Side-chain replacements in a minibinder directed at RimM

Target, ribosome maturation factor RimM from Pseudomonadota: MEDRLILMGVIGKPHGVRGQVRVHAYGEEPDLLSQHVLVDAKGRHFALDWAHDNVAWISTVEGSTRTRITDRDIAARLTNVELFLPRSVLPETEEEEFYLADLIGLNAQDEQGQVLGKIGNVLDYGAGASLELTPGGLLIPFTRACVPVVKLADGYVVVNPPLEIEAKDDTANTEEPSL

Starting binder, 72 residues: GIRIEFNLKKFYENPIAYIEDLMKLYEKTKDEKFKIQINVLIVKVMKMAPENGMYDEFFELKKSVKKFFASQ

Predicted structure:
Amino acid sequence: MEDRLILMGVIGKPHGVRGQVRVHAYGEEPDLLSQHVLVDAKGRHFALDWAHDNVAWISTVEGSTRTRITDRDIAARLTNVELFLPRSVLPETEEEEFYLADLIGLNAQDEQGQVLGKIGNVLDYGAGASLELTPGGLLIPFTRACVPVVKLADGYVVVNPPLEIEAKDDTANTEEPSL
Amino acid sequence: GIRIEFNLKKFYENPIAYIEDLMKLYEKTKDEKFKIQINVLIVKVMKMAPENGMYDEFFELKKSVKKFFASQ
Repeated sequence: MEDRLILMGVIGKPHGVRGQVRVHAYGEEPDLLSQHVLVDAKGRHFALDWAHDNVAWISTVEGSTRTRITDRDIAARLTNVELFLPRSVLPETEEEEFYLADLIGLNAQDEQGQVLGKIGNVLDYGAGASLELTPGGLLIPFTRACVPVVKLADGYVVVNPPLEIEAKDDTANTEEPSL
Repeated sequence: GIRIEFNLKKFYENPIAYIEDLMKLYEKTKDEKFKIQINVLIVKVMKMAPENGMYDEFFELKKSVKKFFASQ
């Protein structure tokens, strides 16, 4: 059983000219990002040292070697890189709690028991968490209405996916009339 | 199921403004359908960020959306 990677943050634009970058940390414990070696989607390894606020130094990690990025142009190439930690390094959950990332790999089924897919990712971009199903990329907001039941020990969740409906006329659902 | 109506043409033309308009609608109505719409659409916007080279602009939108919902 492989240790799952949990999305912990993302690198933003360079800050200043010395190679620092902005980092958006997810969750309530940003210090975790500085306490462990981070991995991106390509398998590259990084170490992060917080400087102030959401600004950090980033180092590349290869074996035992850590090389700090001090060039703004190199730092700029890291913009949008997502940073992950292995689930095993995260603090253990308290009683009856779970990380949303622990849902990855579970079956998502409708209320009739039909499997719609597996949870491939958990995303949160500011409006609450969403489950992304695989295959197909169906998005399920993690709300009581859209995910009424979580059966983590039984390996599934029950979902009511939102039904996306494109507007019938360009003018019907906008403030501006169609051209 | 929950029905989400949206205008793909208007969304594609200016995704940030589209989401900001939805936040105004949520603020005025408190209708949860708009929060669900924002939730779905902000994922779509963030997936566009690497292709468009606009990640920091979209990240600022994410911060704004998070702050907005925290204040509701």

The site on RimM comprised strand residues, including Val10, His24, Glu82, Leu123, Leu139, Pro141 and Pro162 to Glu166, and loops, including Tyr125 to Ala129. All structures and changes in binding were computed, and none was checked by experiment. The starting binder, which could not be placed reliably on the target, was the first lead. Each mutant carried one replacement in the binder and was compared with the current lead.

1. With proline in place of Val65, predicted binding was impaired. Neither version had a dependable pose, so contacts could not explain the difference. Position 65 lay in helix 4, which proline may have disturbed because it cannot donate a backbone hydrogen bond. The starting binder remained the lead.

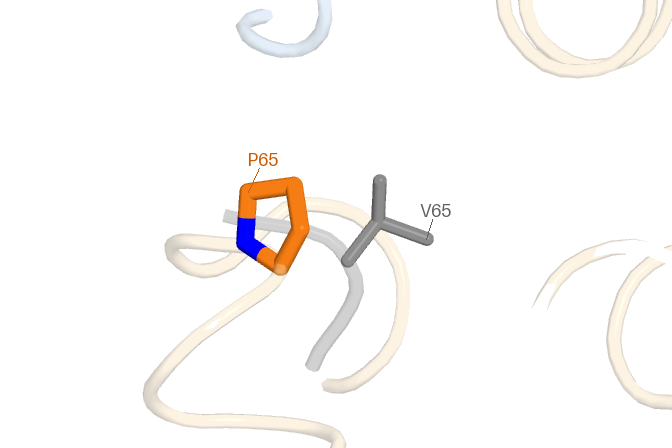
Proline in place of Val65, with the old binder laid onto the new pose and no target residue near enough to draw; close-ups show old side chains in gray, new ones in orange and target residues in blue. Throughout, dashed lines are the polar contacts of just the one model drawn; the text follows the consensus of the predictions, so the two can differ.

2. Lysine in place of Pro50 increased the predicted affinity. The binder now took up a defined pose, in which Lys50, in helix 3, just reached the target's Glu82. A positive charge near that carboxylate may have helped, as may the removal of proline from a helix; this mutant did not separate the two effects. It became the current lead.

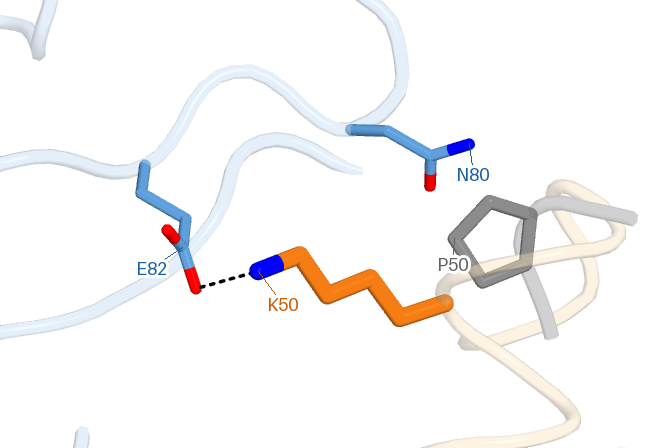
Lysine in place of Pro50, with target residues Asn80 and Glu82.

3. The mutant with methionine in place of Leu25 was expected to associate about as readily as the current lead. Neither side chain at this helix 2 position made lasting contact with RimM, consistent with a neutral exchange of similar hydrophobic groups. Elsewhere, the binder's Tyr55 gained packing against target Asn80, while its Val40 lost packing against target Pro141. The replacement was not kept.

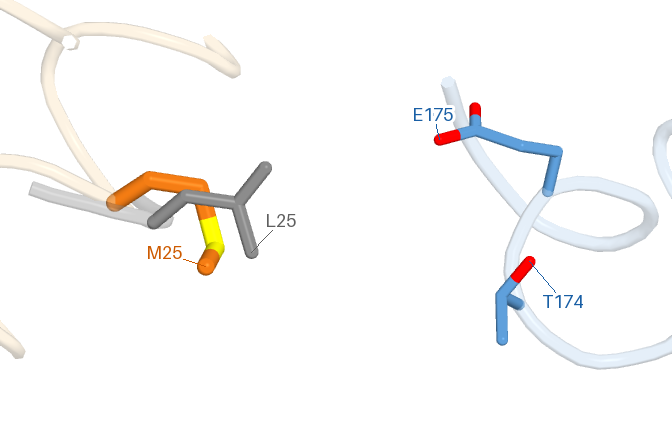
Methionine in place of Leu25, with target residues Thr174 and Glu175.

4. Modelled binding improved with lysine in place of Leu8. The leucine, in helix 1, had rested against the target's Glu166, whereas the lysine had no persistent partner. The binder's Ile36, however, now packed against target Cys146 and Pro162. Removing a hydrophobic group from beside a carboxylate may have let helix 3 seat better, although any such effect was indirect. This mutant, carrying Lys8 and Lys50, became the current lead.

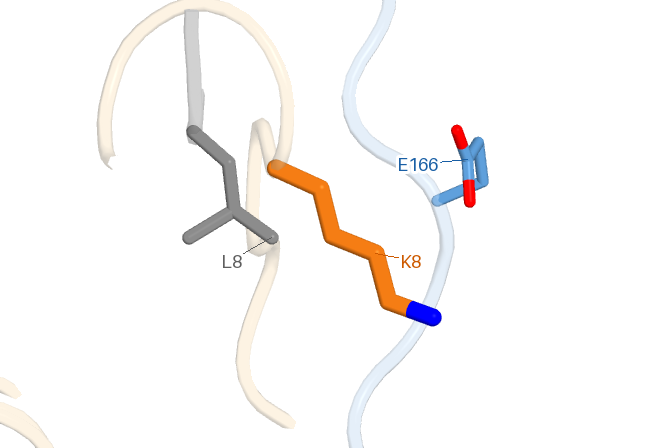
Lysine in place of Leu8, with target residue Glu166.

5. Glutamate in place of Lys35 sharply decreased the predicted affinity. The lysine, in helix 3, had only grazed the target's Ala127, yet the mutant could no longer be placed reliably. So slight a contact did not account for the loss. The added negative charge may have been unfavorable near an acidic target, or near the binder's own Asp31 and Glu32. Lys35 was retained.

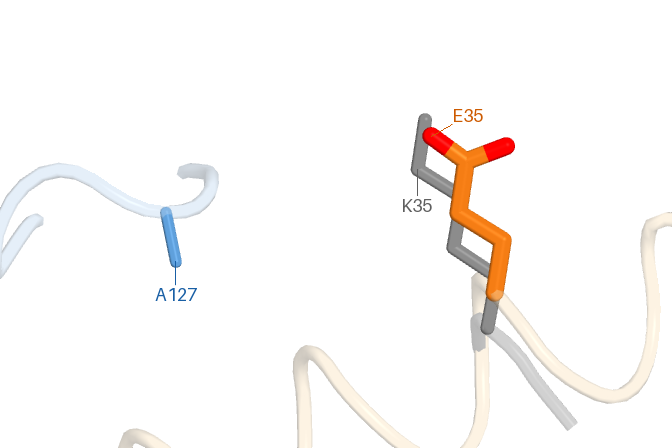
Glutamate in place of Lys35, with target residue Ala127.

6. With valine in place of Lys35, the binder was predicted to associate about as well as the current lead. The light touch on target Ala127 disappeared, and valine formed no stable contact of its own. Neither that touch nor the positive charge therefore seemed necessary, which suggested that the previous mutant had suffered mainly from acquiring an acid. The lead was unchanged.

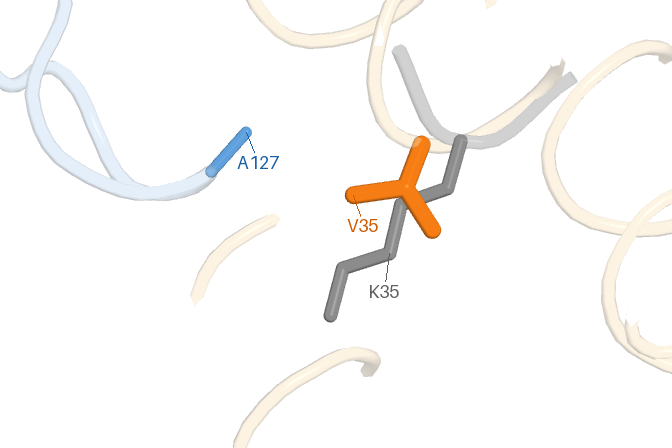
Valine in place of Lys35, with target residue Ala127.

7. Predicted binding was preserved with tyrosine in place of Lys28. This helix 2 position had no enduring contact with RimM before or after, so the aromatic ring apparently found no surface to use. The binder's Asp56 gained packing against target Gly12, without evident benefit. The replacement was not carried forward.

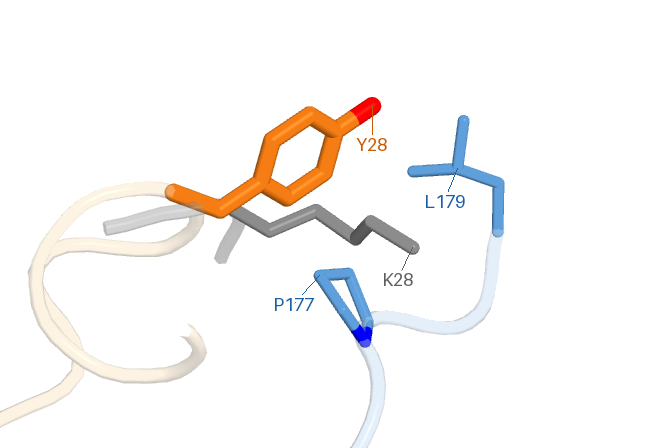
Tyrosine in place of Lys28, with target residues Pro177 and Leu179.

8. Methionine in place of Val43 lowered the computed affinity. From helix 3, valine had packed against the target's Leu123, Tyr125 and Leu139. Methionine kept these partners and also reached target Ser130, so the additional contact brought no advantage. This hydrophobic patch probably suited a compact, branched side chain better than a long, flexible one that extended toward a polar group. Val43 was retained.

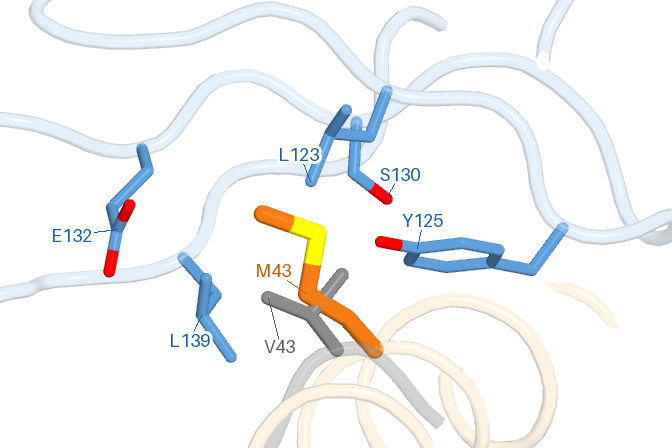
Methionine in place of Val43, with target residues Leu123, Tyr125, Ser130, Glu132 and Leu139.

9. The mutant with histidine in place of Asn39 was predicted to associate far more readily than the current lead. The asparagine, in helix 3, had hydrogen-bonded to the target's Ser130 and to the backbone of Ala127, Gly128 and Ala129, while packing against Pro141. Histidine preserved all of this and added packing against Ala127 and Gly128. Its flat, polar ring seemed well suited to a loop whose small residues left the backbone accessible.

The binder's N-terminus also engaged: the Gly1 backbone hydrogen-bonded to target Asn160, and Ile2 packed against Asn160 and formed a backbone hydrogen bond with target Pro161. Packing was lost between binder Ile36 and target Pro141, binder Ile42 and target Tyr125, and binder Val65 and target Gly126. His39 joined Lys8 and Lys50 in the current lead.

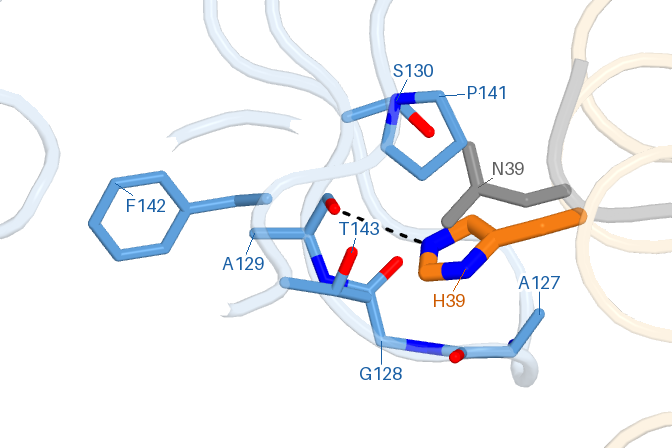
Histidine in place of Asn39, with target residues Ala127 to Ser130 and Pro141 to Thr143.

10. With lysine in place of His39, predicted binding was severely impaired. Lysine packed only against target Ala127, and the hydrogen bonds to the loop and Ser130 were lost. The binder shifted, releasing its Gly1 and Ile2 from target Asn160 and Pro161. New contacts, including a hydrogen bond from binder Lys50 to target Tyr26, did not compensate. A flexible chain ending in an amine apparently could not reproduce the polar fit of histidine or asparagine. His39 was retained.

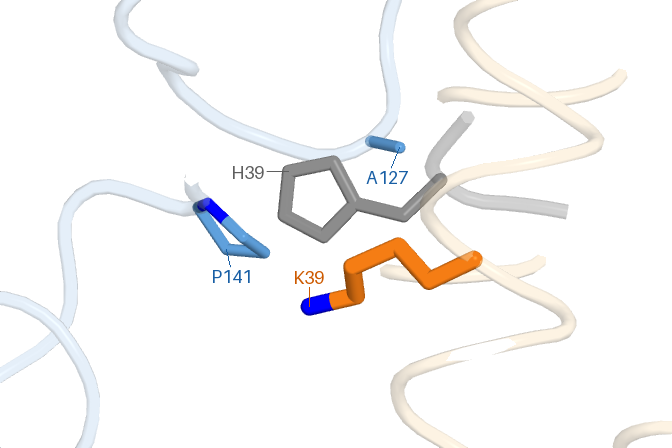
Lysine in place of His39, with the old binder laid onto the new pose and target residues Ala127 and Pro141.

11. Leucine in place of Ile2 decreased the modelled affinity. In the binder's N-terminal strand, isoleucine had packed against target Asn160 and formed backbone hydrogen bonds with Pro161 and Leu163. Leucine kept only the Leu163 pairing. Binder Ile36 also left target Cys146, although binder Asp56 gained a hydrogen bond to target His24. Isoleucine branches next to the backbone and favors extended conformations, which may have held the strand end in position. The lead was unchanged.

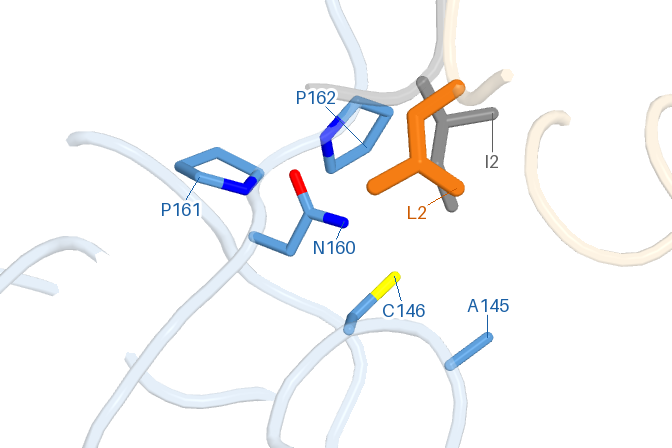
Leucine in place of Ile2, with target residues Ala145, Cys146 and Asn160 to Pro162.

12. The mutant with proline in place of Glu5 was expected to associate about as readily as the current lead. Both residues only brushed the target's Ile165 and Ala167. Proline was perhaps tolerated in this strand because the flanking positions, 4 and 6, supplied the backbone pairing. The binder's Tyr18, Leu22 and Leu25 gained packing against the target's terminal Leu179, while its Lys50 lost packing against target Glu82. The replacement was not kept.

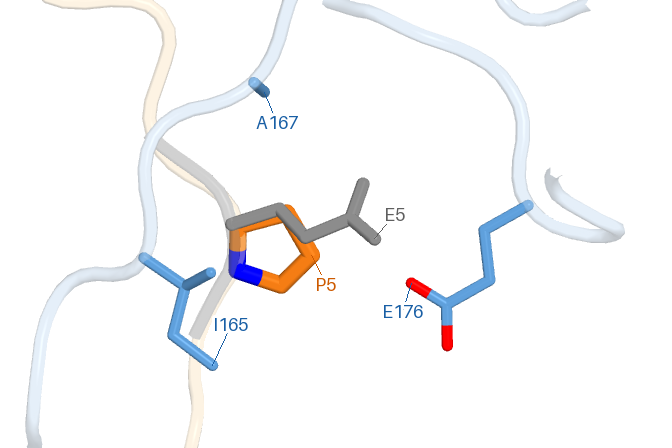
Proline in place of Glu5, with target residues Ile165, Ala167 and Glu176.

13. Computed binding was impaired with phenylalanine in place of Tyr55. The tyrosine, in helix 4, had packed against target Val10 and His24; phenylalanine kept Val10 but exchanged His24 for Asn80. The pose moved, and the binder's N-terminal contacts with target Asn160 and Pro161 were lost. Binder Arg3 formed a salt bridge with target Glu166, but binder Glu5 came close to the same negative charge. The hydroxyl may have helped orient the ring, although no hydrogen bond was identified to explain this. Tyr55 was retained.

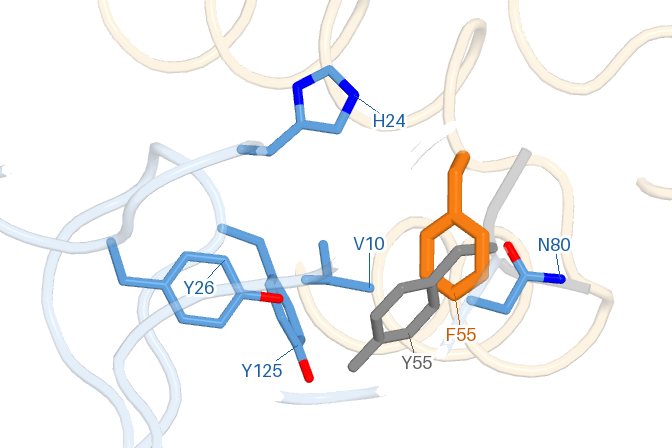
Phenylalanine in place of Tyr55, with target residues Val10, His24, Tyr26, Asn80 and Tyr125.

14. Lysine in place of Val65 greatly reduced the predicted affinity. Valine had packed against the target's Ala127, and with lysine no dependable pose remained. A long, charged side chain was probably a poor match for this small nonpolar contact. Together with the earlier proline mutant, this suggested a need for a compact hydrophobic residue that left helix 4 intact. The lead was unchanged.

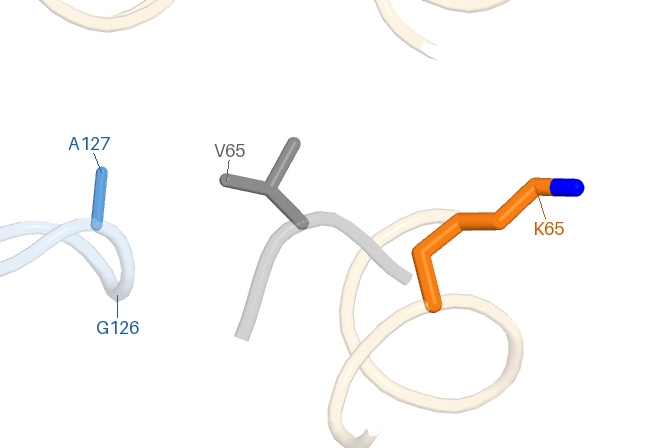
Lysine in place of Val65, with the mutant laid onto the earlier design's pose and target residues Gly126 and Ala127.

15. With serine in place of His39, the binder was predicted to associate far less readily. Serine made only marginal contact with target Pro141 and none of the hydrogen bonds to Ala127 through Ser130. As with lysine, the binder shifted and lost its hold on target Asn160 and Pro161, and new contacts elsewhere did not make up for it. Polarity alone thus seemed insufficient, serine probably being too short to reach the loop. His39 was retained.

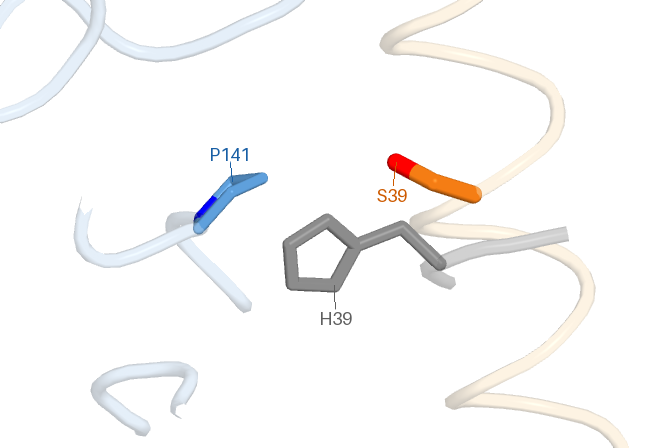
Serine in place of His39, with the old binder laid onto the new pose and target residue Pro141.

16. Predicted binding was strongly impaired with threonine in place of Ile4. The isoleucine's backbone had paired with target Leu163 and Ile165, whereas threonine merely skimmed Glu164. The pose changed, the binder's Gly1 and Ile2 left target Asn160 and Pro161, and its Gln37 and Val40 now packed against target Ile165. Since threonine has the same backbone groups and also favors strands, the larger hydrophobic side chain may have been needed to position the strand. Ile4 was retained.

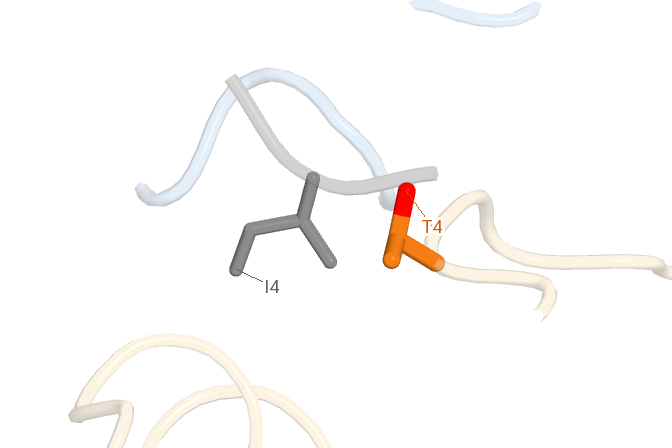
Threonine in place of Ile4, with the old binder laid onto the new pose and no target residue near enough to draw.

17. Proline in place of Ile2 decreased the expected affinity. It kept the backbone hydrogen bond with target Leu163 and packed against Cys146, but lost the Asn160 packing and the bond to Pro161. As with leucine, binder Ile36 left target Cys146 and binder Asp56 bonded to target His24. Proline lacks an amide hydrogen, but leucine had lost the same bond, so the shape of isoleucine probably mattered too. The replacement was not kept.

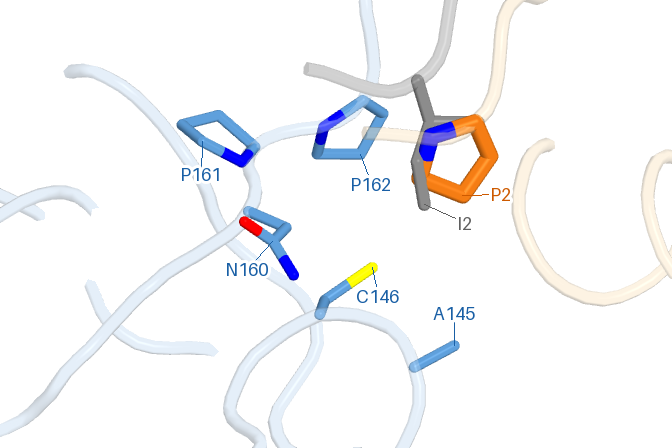
Proline in place of Ile2, with target residues Ala145, Cys146 and Asn160 to Pro162.

The best design overall was mutant 9, with lysine in place of Leu8, histidine in place of Asn39 and lysine in place of Pro50. It had a confidently modelled interface and was predicted to bind far better than the starting binder.

Final sequence: GIRIEFNKKKFYENPIAYIEDLMKLYEKTKDEKFKIQIHVLIVKVMKMAKENGMYDEFFELKKSVKKFFASQ

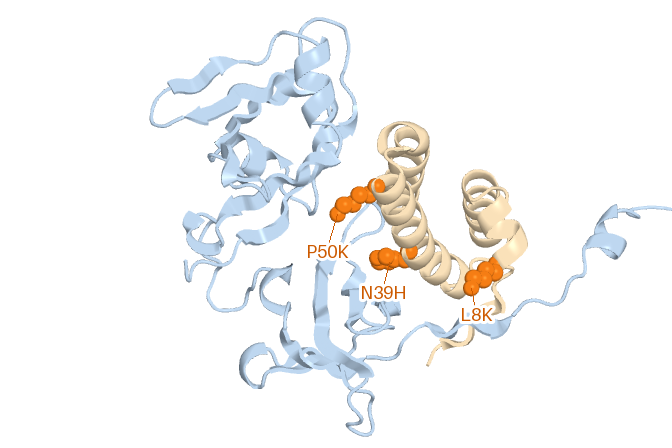
The whole final complex, with the target in pale blue, the binder in pale orange and the side chains that differ from the start as orange spheres.

For RimM, the predictions favored an N-terminal binder strand paired with the target backbone from Pro161 to Ala167, through Ile2, Ile4 and Phe6. Branched, hydrophobic isoleucine was preferred at positions 2 and 4. In helix 3, they favored histidine at position 39, which both packed against and hydrogen-bonded to the target's Ala127 to Ala129 loop, and compact valine at position 43, against target Leu123, Tyr125 and Leu139. In helix 4, they favored Tyr55 against target Val10 and His24, and Val65 against target Ala127. Lysine was preferred to leucine at position 8 and to proline at position 50, where it formed a salt bridge with target Glu82 in the final model.

That model also included hydrophobic packing by the binder's Ile36 and Val40 against target Pro162, and salt bridges from binder Lys44, Lys47, Asp56 and Glu57 to target Glu164, Glu132, Arg22 and Lys13, respectively; these binder positions were not varied. Positions 5, 25 and 28 tolerated the replacements tried. The predictions disfavored leucine or proline at position 2, threonine at 4, an acid at 35, lysine or serine at 39, the longer methionine at 43, loss of the hydroxyl at 55, and proline or lysine at 65.